User: The target is a thermonuclease family protein from Acetobacteraceae: MPPFLRGSLLGLAGLLLATALSAEELKGRVVGITDGDTLTLLTRDLQQKKVRLADIDTPERGQPYGRKARQALADLAYRKQVAVIVEDTDRYGRAIGQVYAGERKLNLDMVRRGAAWVDRRYTDDPALVRAQAEARAAKRGLWALPEADRTPPWEWRRQPAAERRREASPPRQRRPPARVPAPG

The starting binder is a nanobody, numbered sequentially: QVQLVETGGGLVQAGGSLRLSCVASGGTFSDYAAGWFRQAPGKERDFVAGISIGDNEKYYQDSVKGRFTISRDNAKNTVYLQMNSLKPEDTAVYYCKAVISFLFDGPFLIEVWGRGTLVTVSS

A model of the two together, with the target as the first chain:
């Protein structure tokens, strides 16, 4: 995925002006979890929509805590009805937004659990910053890992593939989130 | 591989009823969403009705609410569309769509379409 630096001020300003009159919102049931910050929504008219949780970045597939970050998002979202306040759309049509299950903001819950990093390039939200600091102090989730294993995902993505393999968990096979019951 | 086959289309007078069936074959799947779409001549394919994964929630295009009912029978791998109080503007090819979650590693969804069944409502 190309790293489009959204002109988040420009994009947010434009979206906020539109939300003073109307807001783009996606609603549907979560039918897939790709990783800790990406899910698939099925809308009521049977359209699949990929959704990236705005403002956070989770450990990658194959990175330490990556499987657990995916599981954390699955625990919060899989098979639930959610609403997405869309802030941006990437050039492949993926929605980037704030994801809610009822009153709970899942972007925040992922940070609170220590399952995600706050991406300070895109947010100054004090609730996210405070949640990350609290999770780190309490050694929740990824913050319980040894310091050598707490590589930020944006740094981990820059490492050569051989180096990333040495940090990753041994299993080469990925499964759907273990806590979500298999259908039928 | 999974295939969807629609049946139950035909010619009917306005005010009449038809029941469409969509039978899935060629695979085992245990969880899916399904729905009906229609395409009138010269128009885009439009959503008509759908039923979601994991609950009994059903959705209808405004123009068919109160007249059409979607249902499913998972033991028969079949989705139905009961169409009552039919109008000439309901004339279209009706297509079944399924979105199927397979029990494989990773989040994997397959979309499958049927071949369609023609419904003609005469005035």
């Amino acid at each position: 995925m190309p790293p489009f630096l959204r002109g988040s001020l420009l994009g947010l300003a434009g979206l906020l002006l539109a939300t003073a009159l109307s807001a783009e919102e996606l609603k549907g049931r979560v039918v897939g979890i790709t990783d800790g910050d990406t899910l698939t929504l099925l809308t009521r008219d049977l359209q699949q929509k990929k959704v990236r949780l705005a403002d956070i970045d989770t450990p990658e597939r194959g990175q330490p805590y990556g499987r657990k970050a995916r599981q954390a998002l699955a625990d919060l979202a899989y098979r639930k009805q959610v609403a997405v306040i869309v802030e941006d759309t990437d050039r492949y049509g993926r929605a980037i937004g704030q994801v809610y299950a009822g009153e709970r903001k899942l972007n925040l819950d992922m940070v609170r659990r220590g399952a995600a990093w706050v991406d300070r390039r895109y947010t100054d939200d004090p609730a996210l910053v405070r949640a990350q600091a609290e999770a780190r102090a309490a050694k929740r989730g990824l913050w319980a890992l040894p310091e050598a294993d707490r590589t930020p995902p944006w740094e981990w993505r820059r490492q050569p593939a051989a180096e990333r393999r040495r940090e990753a968990s041994p299993p080469r096979q990925r499964r759907p989130p273990a806590r979500v019951p298999a259908p039928g | 591989q999974v295939q969807l086959v629609e049946t139950g289309g035909g010619l009917v007078q306005a005010g009449g009823s038809l029941r469409l069936s969509c039978v899935a074959s060629g695979g085992t799947f245990s969880d899916y969403a399904a729905g009906w779409f229609r395409q009138a001549p010269g128009k885009e394919r439009d959503f008509v009705a759908g039923i979601s994964i994991g609950d009994n929630e059903k959705y209808y295009q405004d123009s068919v609410k109160g007249r059409f009912t979607i249902s499913r029978d998972n033991a028969k791998n079949t989705v139905y569309l009961q169409m009552n109080s039919l109008k000439p503007e309901d004339t279209a090819v009706y297509y079944c769509k399924a979105v199927i979650s397979f029990l494989f590693d990773g989040p994997f969804l397959i979309e499958v379409w049927g071949r369609g069944t023609l419904v003609t409502v005469s005035s």

Advisor: All structures and binding changes here are computed predictions, not measurements.

User: Is affinity enhanced with tyrosine in place of the binder's Phe29, isoleucine in place of Gly106 and valine in place of Leu109? Phe29 has no steady contact, Gly106 grazes target Arg70, and Leu109 rests against target Val31 and Gln48.

Advisor: Yes, predicted affinity is enhanced, and all three carry forward. Ile106 packs against target Arg70, Val109 keeps target Val31, and a shifted pose lets binder Ser101 hydrogen-bond to target Tyr78. Extra packing may help, though no replacement is isolated.

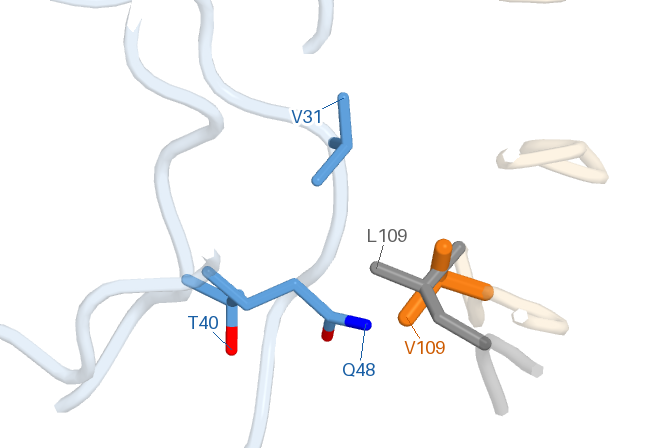
Valine (orange) in place of Leu109 (gray), with target Val31, Thr40 and Gln48 (blue). Throughout, dashed lines are the polar contacts of just the one model drawn; the text counts only contacts that most of the models share.

User: Suppose we add aspartate in place of Ser30, which lacks steady contact, and glycine in place of Pro107, which lies against target Ile33. What happens?

Advisor: Binding is predicted to improve, making this the best design so far. Asp30 has no steady partner and Gly107 only brushes the target, but binder Ile106 gains a backbone hydrogen bond with target Ile33 and packing against target Tyr78. Glycine's flexibility may let the CDR3 loop settle there.

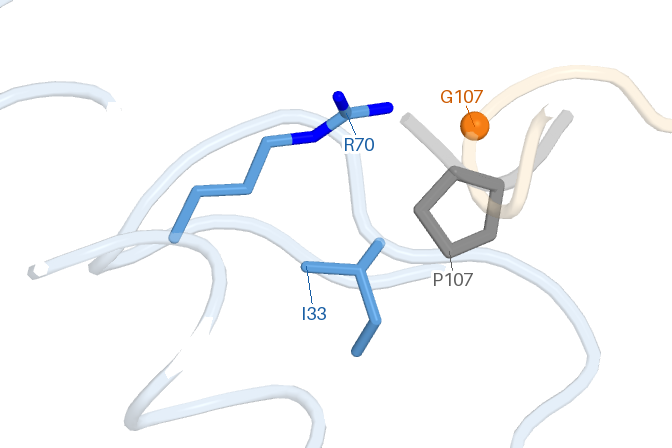
Glycine in place of Pro107, the old binder overlaid on the new pose, with target Ile33 and Arg70.

User: Verdict on arginine in place of Asp30 and serine in place of Phe104? Neither old residue steadily touches the target.

Advisor: Neutral in the predictions, so neither is kept. The new residues also lack steady contacts, which probably explains it.

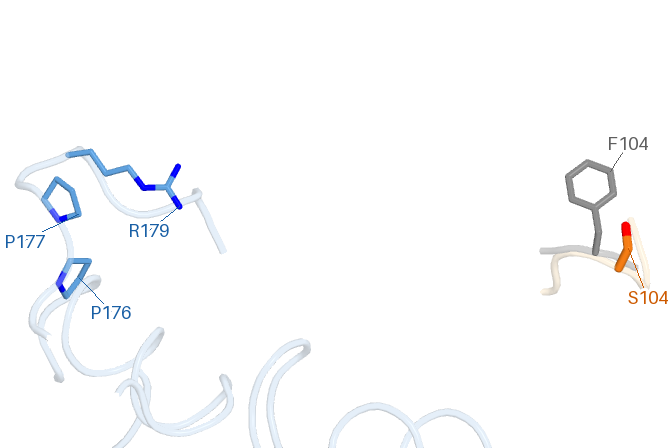
Serine in place of Phe104, with target Pro176, Pro177 and Arg179.

User: How would binding shift with tryptophan in place of Tyr29, glutamine in place of Ala34 and phenylalanine in place of Ser101? Tyr29 has no steady partner, Ala34 grazes target Leu46, and Ser101 now hydrogen-bonds to target Arg79.

Advisor: It is not expected to shift, and the mutant is set aside. Phe101 lies against target Arg29, Val31 and Arg79, but binder Ile53 loses its hold on Arg29. Gains and losses may cancel.

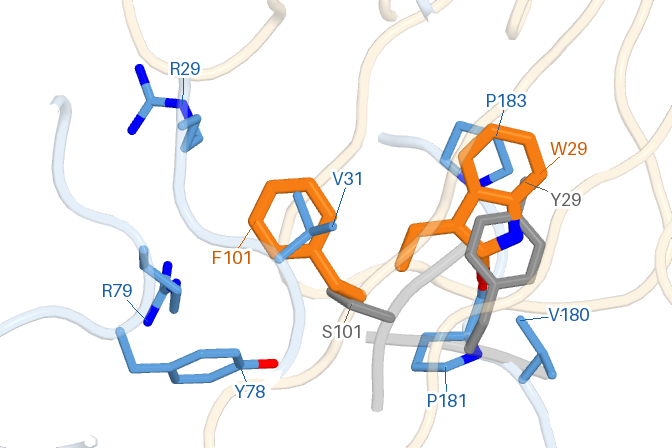
Phenylalanine in place of Ser101 and tryptophan in place of Tyr29, with target residues including Arg29, Val31 and Arg79.

User: Is binding stronger or weaker with serine in place of Asp30 and alanine in place of Tyr59? Only Tyr59 has a steady contact, with target Arg44.

Advisor: Neither: it is predicted on par with the best design so far, which stays. Ala59 still meets target Arg44, so the ring seems dispensable.

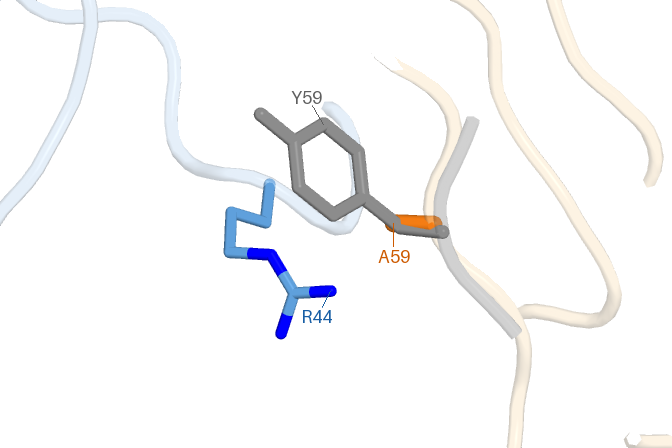
Alanine in place of Tyr59, with target Arg44.

User: Is affinity enhanced by glycine in place of Thr28, arginine in place of Asp30 and valine in place of Ser101? Only Ser101 has a steady partner, target Arg79.

Advisor: No, predicted affinity is comparable, and none is kept. Val101 exchanges the hydrogen bond for nonpolar contact with target Val31, perhaps an even trade.

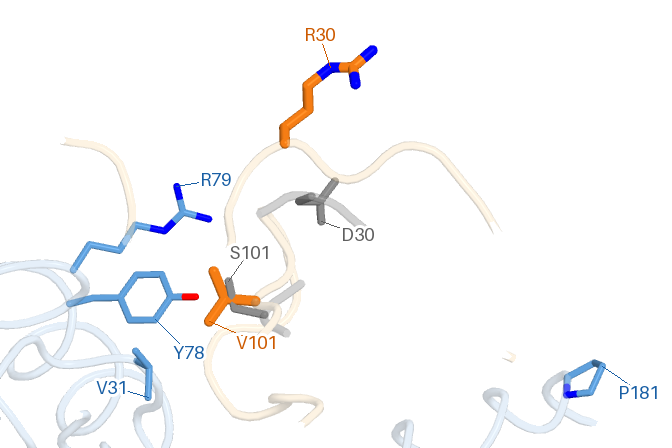
Valine in place of Ser101 and arginine in place of Asp30, with target Val31, Tyr78, Arg79 and Pro181.

User: Suppose the binder has aspartate in place of Tyr29 and methionine in place of Ile106. Tyr29 lacks steady contact, while Ile106 sits against target Ile33 and Tyr78. What happens?

Advisor: Binding is expected to weaken, so both are dropped. Met106 keeps the backbone bond, but its packing moves from target Ile33 to Ala74. Binder Ile53 and Asp55 both lose target Arg29 as the pose shifts, a plausible cause.

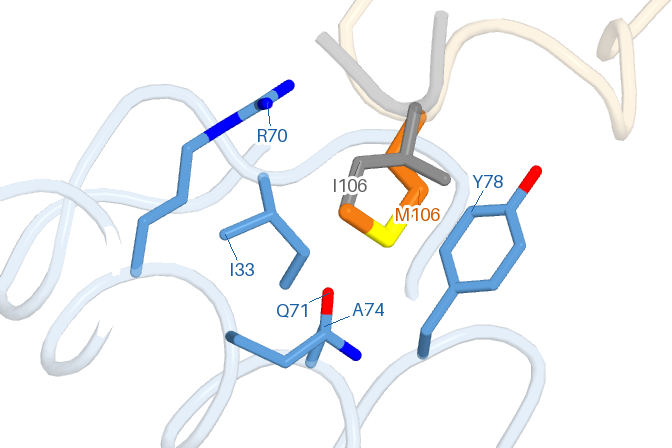
Methionine in place of Ile106, with target residues including Ile33, Ala74 and Tyr78.

User: Verdict on glycine in place of Thr28 and threonine in place of both Ala34 and Phe104? Only Ala34 touches the target, lightly, at Leu46.

Advisor: Detrimental, as modelled, so none stays. Their own contacts hardly change, but the pose moves. Target Arg79 trades binder Asp31 for Asp30 and loses binder Ile53, while binder Tyr32 gains contacts. These mixed changes leave the cause unclear.

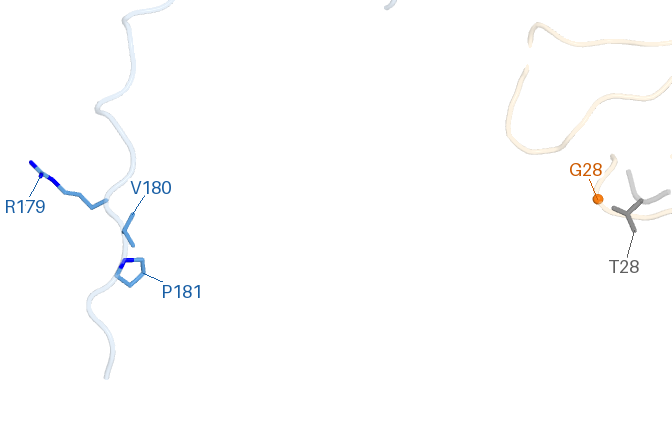
Glycine in place of Thr28, with target Arg179, Val180 and Pro181.

User: How would binding shift with leucine in place of Tyr29, asparagine in place of Gly50 and leucine in place of Phe108? Only Gly50 reaches the target, brushing Leu46.

Advisor: No real shift is predicted, and the best design so far stands. Asn50 hydrogen-bonds to the backbone of target Arg44 and nestles against it and target Leu46. The cost of burying a polar amide may offset that gain.

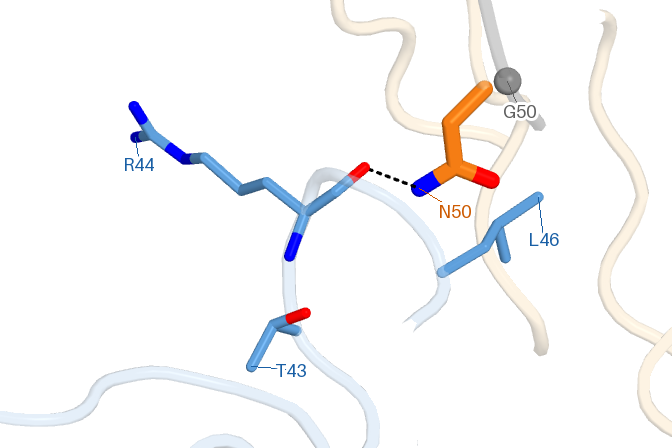
Asparagine in place of Gly50, with target Thr43, Arg44 and Leu46.

User: Is a mutant with leucine in place of Tyr29, valine in place of Asp31 and tyrosine in place of Phe102 stronger or weaker? Tyr29 lacks a partner, Asp31 forms a salt bridge with target Arg79, and Phe102 grazes target Tyr78.

Advisor: Weaker in the predictions, so it is discarded. None of the new residues makes steady contact, and binder Ile53 slips off target Arg29. That and the lost salt bridge may outweigh new contacts from binder Tyr32.

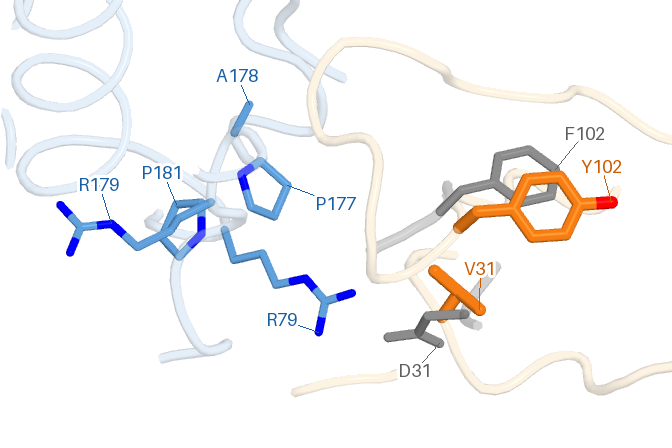
Tyrosine in place of Phe102 and valine in place of Asp31, with target residues including Arg79, Pro177 and Arg179.

User: Is affinity enhanced by glycine in place of Thr28, arginine in place of Asp30 and leucine in place of Ile53? Only Ile53 is engaged, touching target Arg29, Val31 and Arg79, with a backbone hydrogen bond to Arg29.

Advisor: No, predicted affinity is diminished, and none is kept. Leu53 holds none of those contacts, while Arg30 puts positive charge near target Arg79, which loses binder Asp31. The first two replacements are tolerated alongside Val101, so leucine's different branching is the likelier problem, though repulsion may contribute.

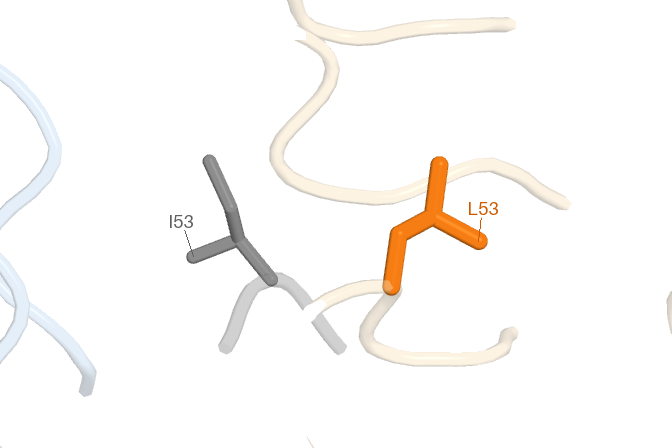
Leucine in place of Ile53, the old binder overlaid on the new pose, with no target residue near enough to draw.

User: Suppose we put histidine in place of Phe102, which skims target Tyr78, and arginine in place of Glu111, which hydrogen-bonds to target Gln48. What happens?

Advisor: Predicted binding weakens, so both are left out. His102 has no steady contact, yet Arg111 still bonds to target Gln48 in a shifted pose. The contacts do not explain the decline.

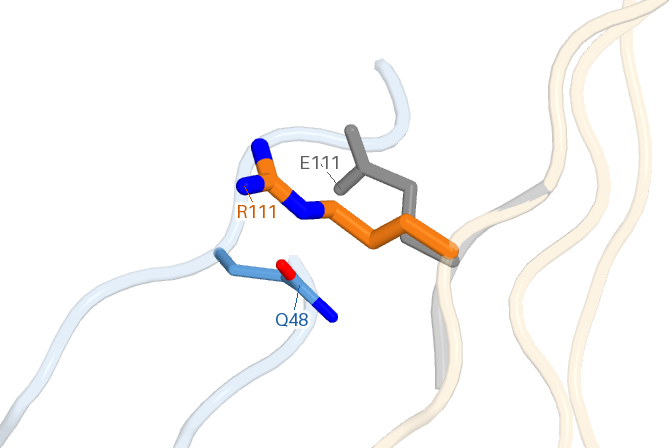
Arginine in place of Glu111, the old binder overlaid on the new pose, with target Gln48.

User: Verdict on arginine in place of Gly35 and threonine in place of both Leu103 and Phe104? Gly35 grazes target Leu46, Leu103 grazes target Arg79, and Phe104 lacks steady contact.

Advisor: Severely detrimental in the predictions, so none is kept. No reliable pose emerges, leaving the new contacts unknown. Arginine may simply be too bulky beside target Leu46.

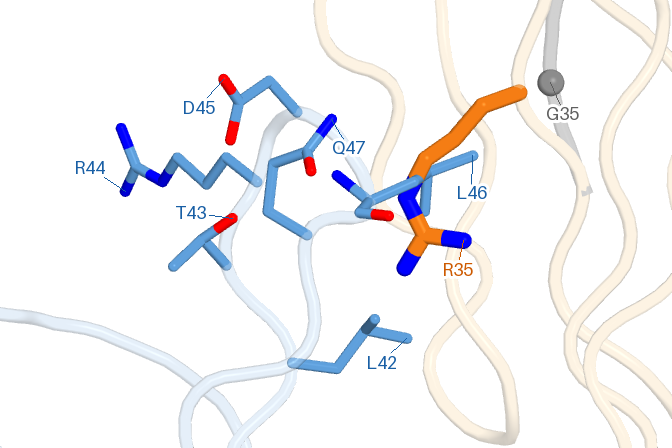
Arginine in place of Gly35, the mutant overlaid on the earlier pose, with target Leu42 through Gln47.

User: How would binding shift with valine in place of Thr28 and tryptophan in place of Tyr29? Neither old residue has a steady partner.

Advisor: It is expected to stay level, and neither is adopted. Both positions remain unengaged, which may explain it, although a pose change pairs binder Asp30 with target Arg79.

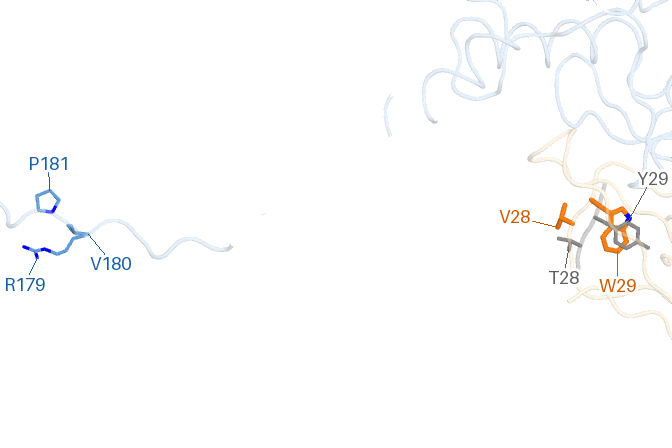
Tryptophan in place of Tyr29 and valine in place of Thr28, with target Arg179, Val180 and Pro181.

User: Is binding stronger or weaker with aspartate in place of Gly54, which lacks steady contact, and valine in place of Ser101, which hydrogen-bonds to target Arg79?

Advisor: Stronger, as predicted by the model, and this becomes the best design so far. Binder Asp54 and Asp30 both form salt bridges with target Arg79, while Val101 covers target Val31. Val101 brings no gain in an earlier combination, so the added negative charge probably matters, though the replacements may cooperate.

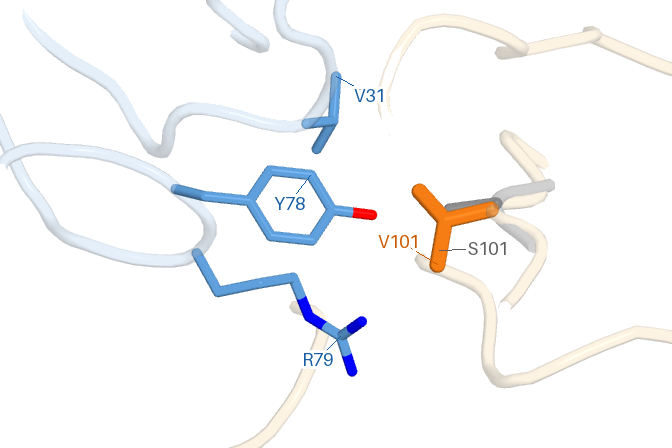
Valine in place of Ser101, with target Val31, Tyr78 and Arg79.

User: Is affinity enhanced by serine in place of Gly35, which brushes target Leu46, and isoleucine in place of Val101, which covers target Val31?

Advisor: No, predicted affinity is greatly diminished, and both are dropped. Ser35 presses on target Leu46, which loses binder Phe37. Ile101 moves from target Val31 to Arg79, which loses its bridge to binder Asp30. Crowding at either position could be responsible.

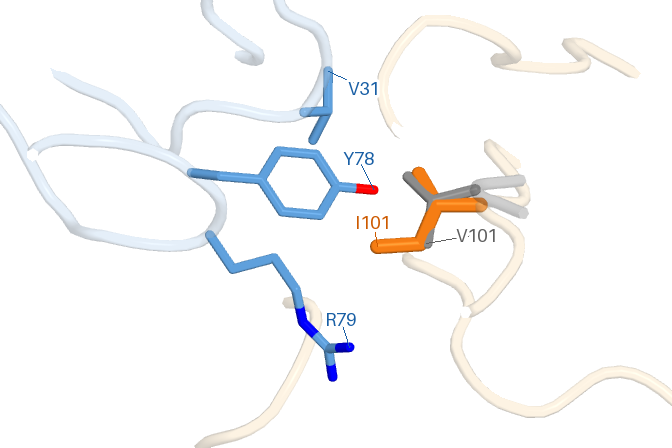
Isoleucine in place of Val101, the old binder overlaid on the new pose, with target Val31, Tyr78 and Arg79.

User: Suppose threonine goes in place of both Ala34, which grazes target Leu46, and Asp55, which forms a salt bridge with target Arg29. What happens?

Advisor: Binding is predicted to weaken, so neither stays. Uncharged Thr55 only skims target Arg29, and target Arg79 loses binder Asp30 and Ile53. Lost charge pairing is a likely reason, but Thr34, despite its unchanged light contact, also appears in an earlier unfavorable mutant.

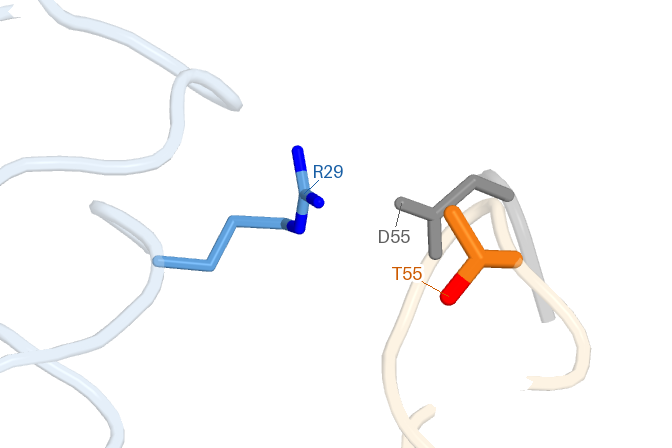
Threonine in place of Asp55, with target Arg29.

User: Which design is best overall?

Advisor: The one carrying Tyr29, Asp30, Asp54, Val101, Ile106, Gly107 and Val109. It has a confidently modelled interface and is predicted to bind far better than the start: QVQLVETGGGLVQAGGSLRLSCVASGGTYDDYAAGWFRQAPGKERDFVAGISIDDNEKYYQDSVKGRFTISRDNAKNTVYLQMNSLKPEDTAVYYCKAVIVFLFDIGFVIEVWGRGTLVTVSS

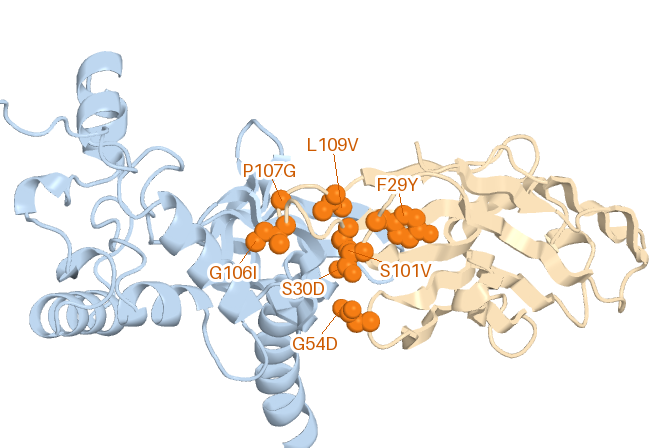
The final complex, with the target pale blue, the binder pale orange and side chains that differ from the start as orange spheres.

User: What does this target want from a binder?

Advisor: The predictions favor acidic side chains facing its arginines: binder Asp30 and Asp54 at target Arg79, binder Asp55 at target Arg29, and binder Asp105 at target Arg70.

They also favor closely fitting nonpolar side chains. Binder Val101 and Val109 cover target Val31, binder Ile53 lies against target Arg29 and Arg79, and binder Ile106, next to flexible Gly107, meets target Ile33 and Tyr78. Target Leu46 rests against the binder's aromatic Phe37 and Phe47, with Gly35 apparently leaving it room. Binder Lys97 and Glu111 add hydrogen bonds to the target's Leu46 backbone and Gln48, respectively.

Because the replacements come in groups, individual blame is uncertain. Still, the predictions favor avoiding any enlargement of binder Gly35, reshaping of Ile53 or Ile106, or loss of the acidic side chains at Asp31, Asp55 and Glu111.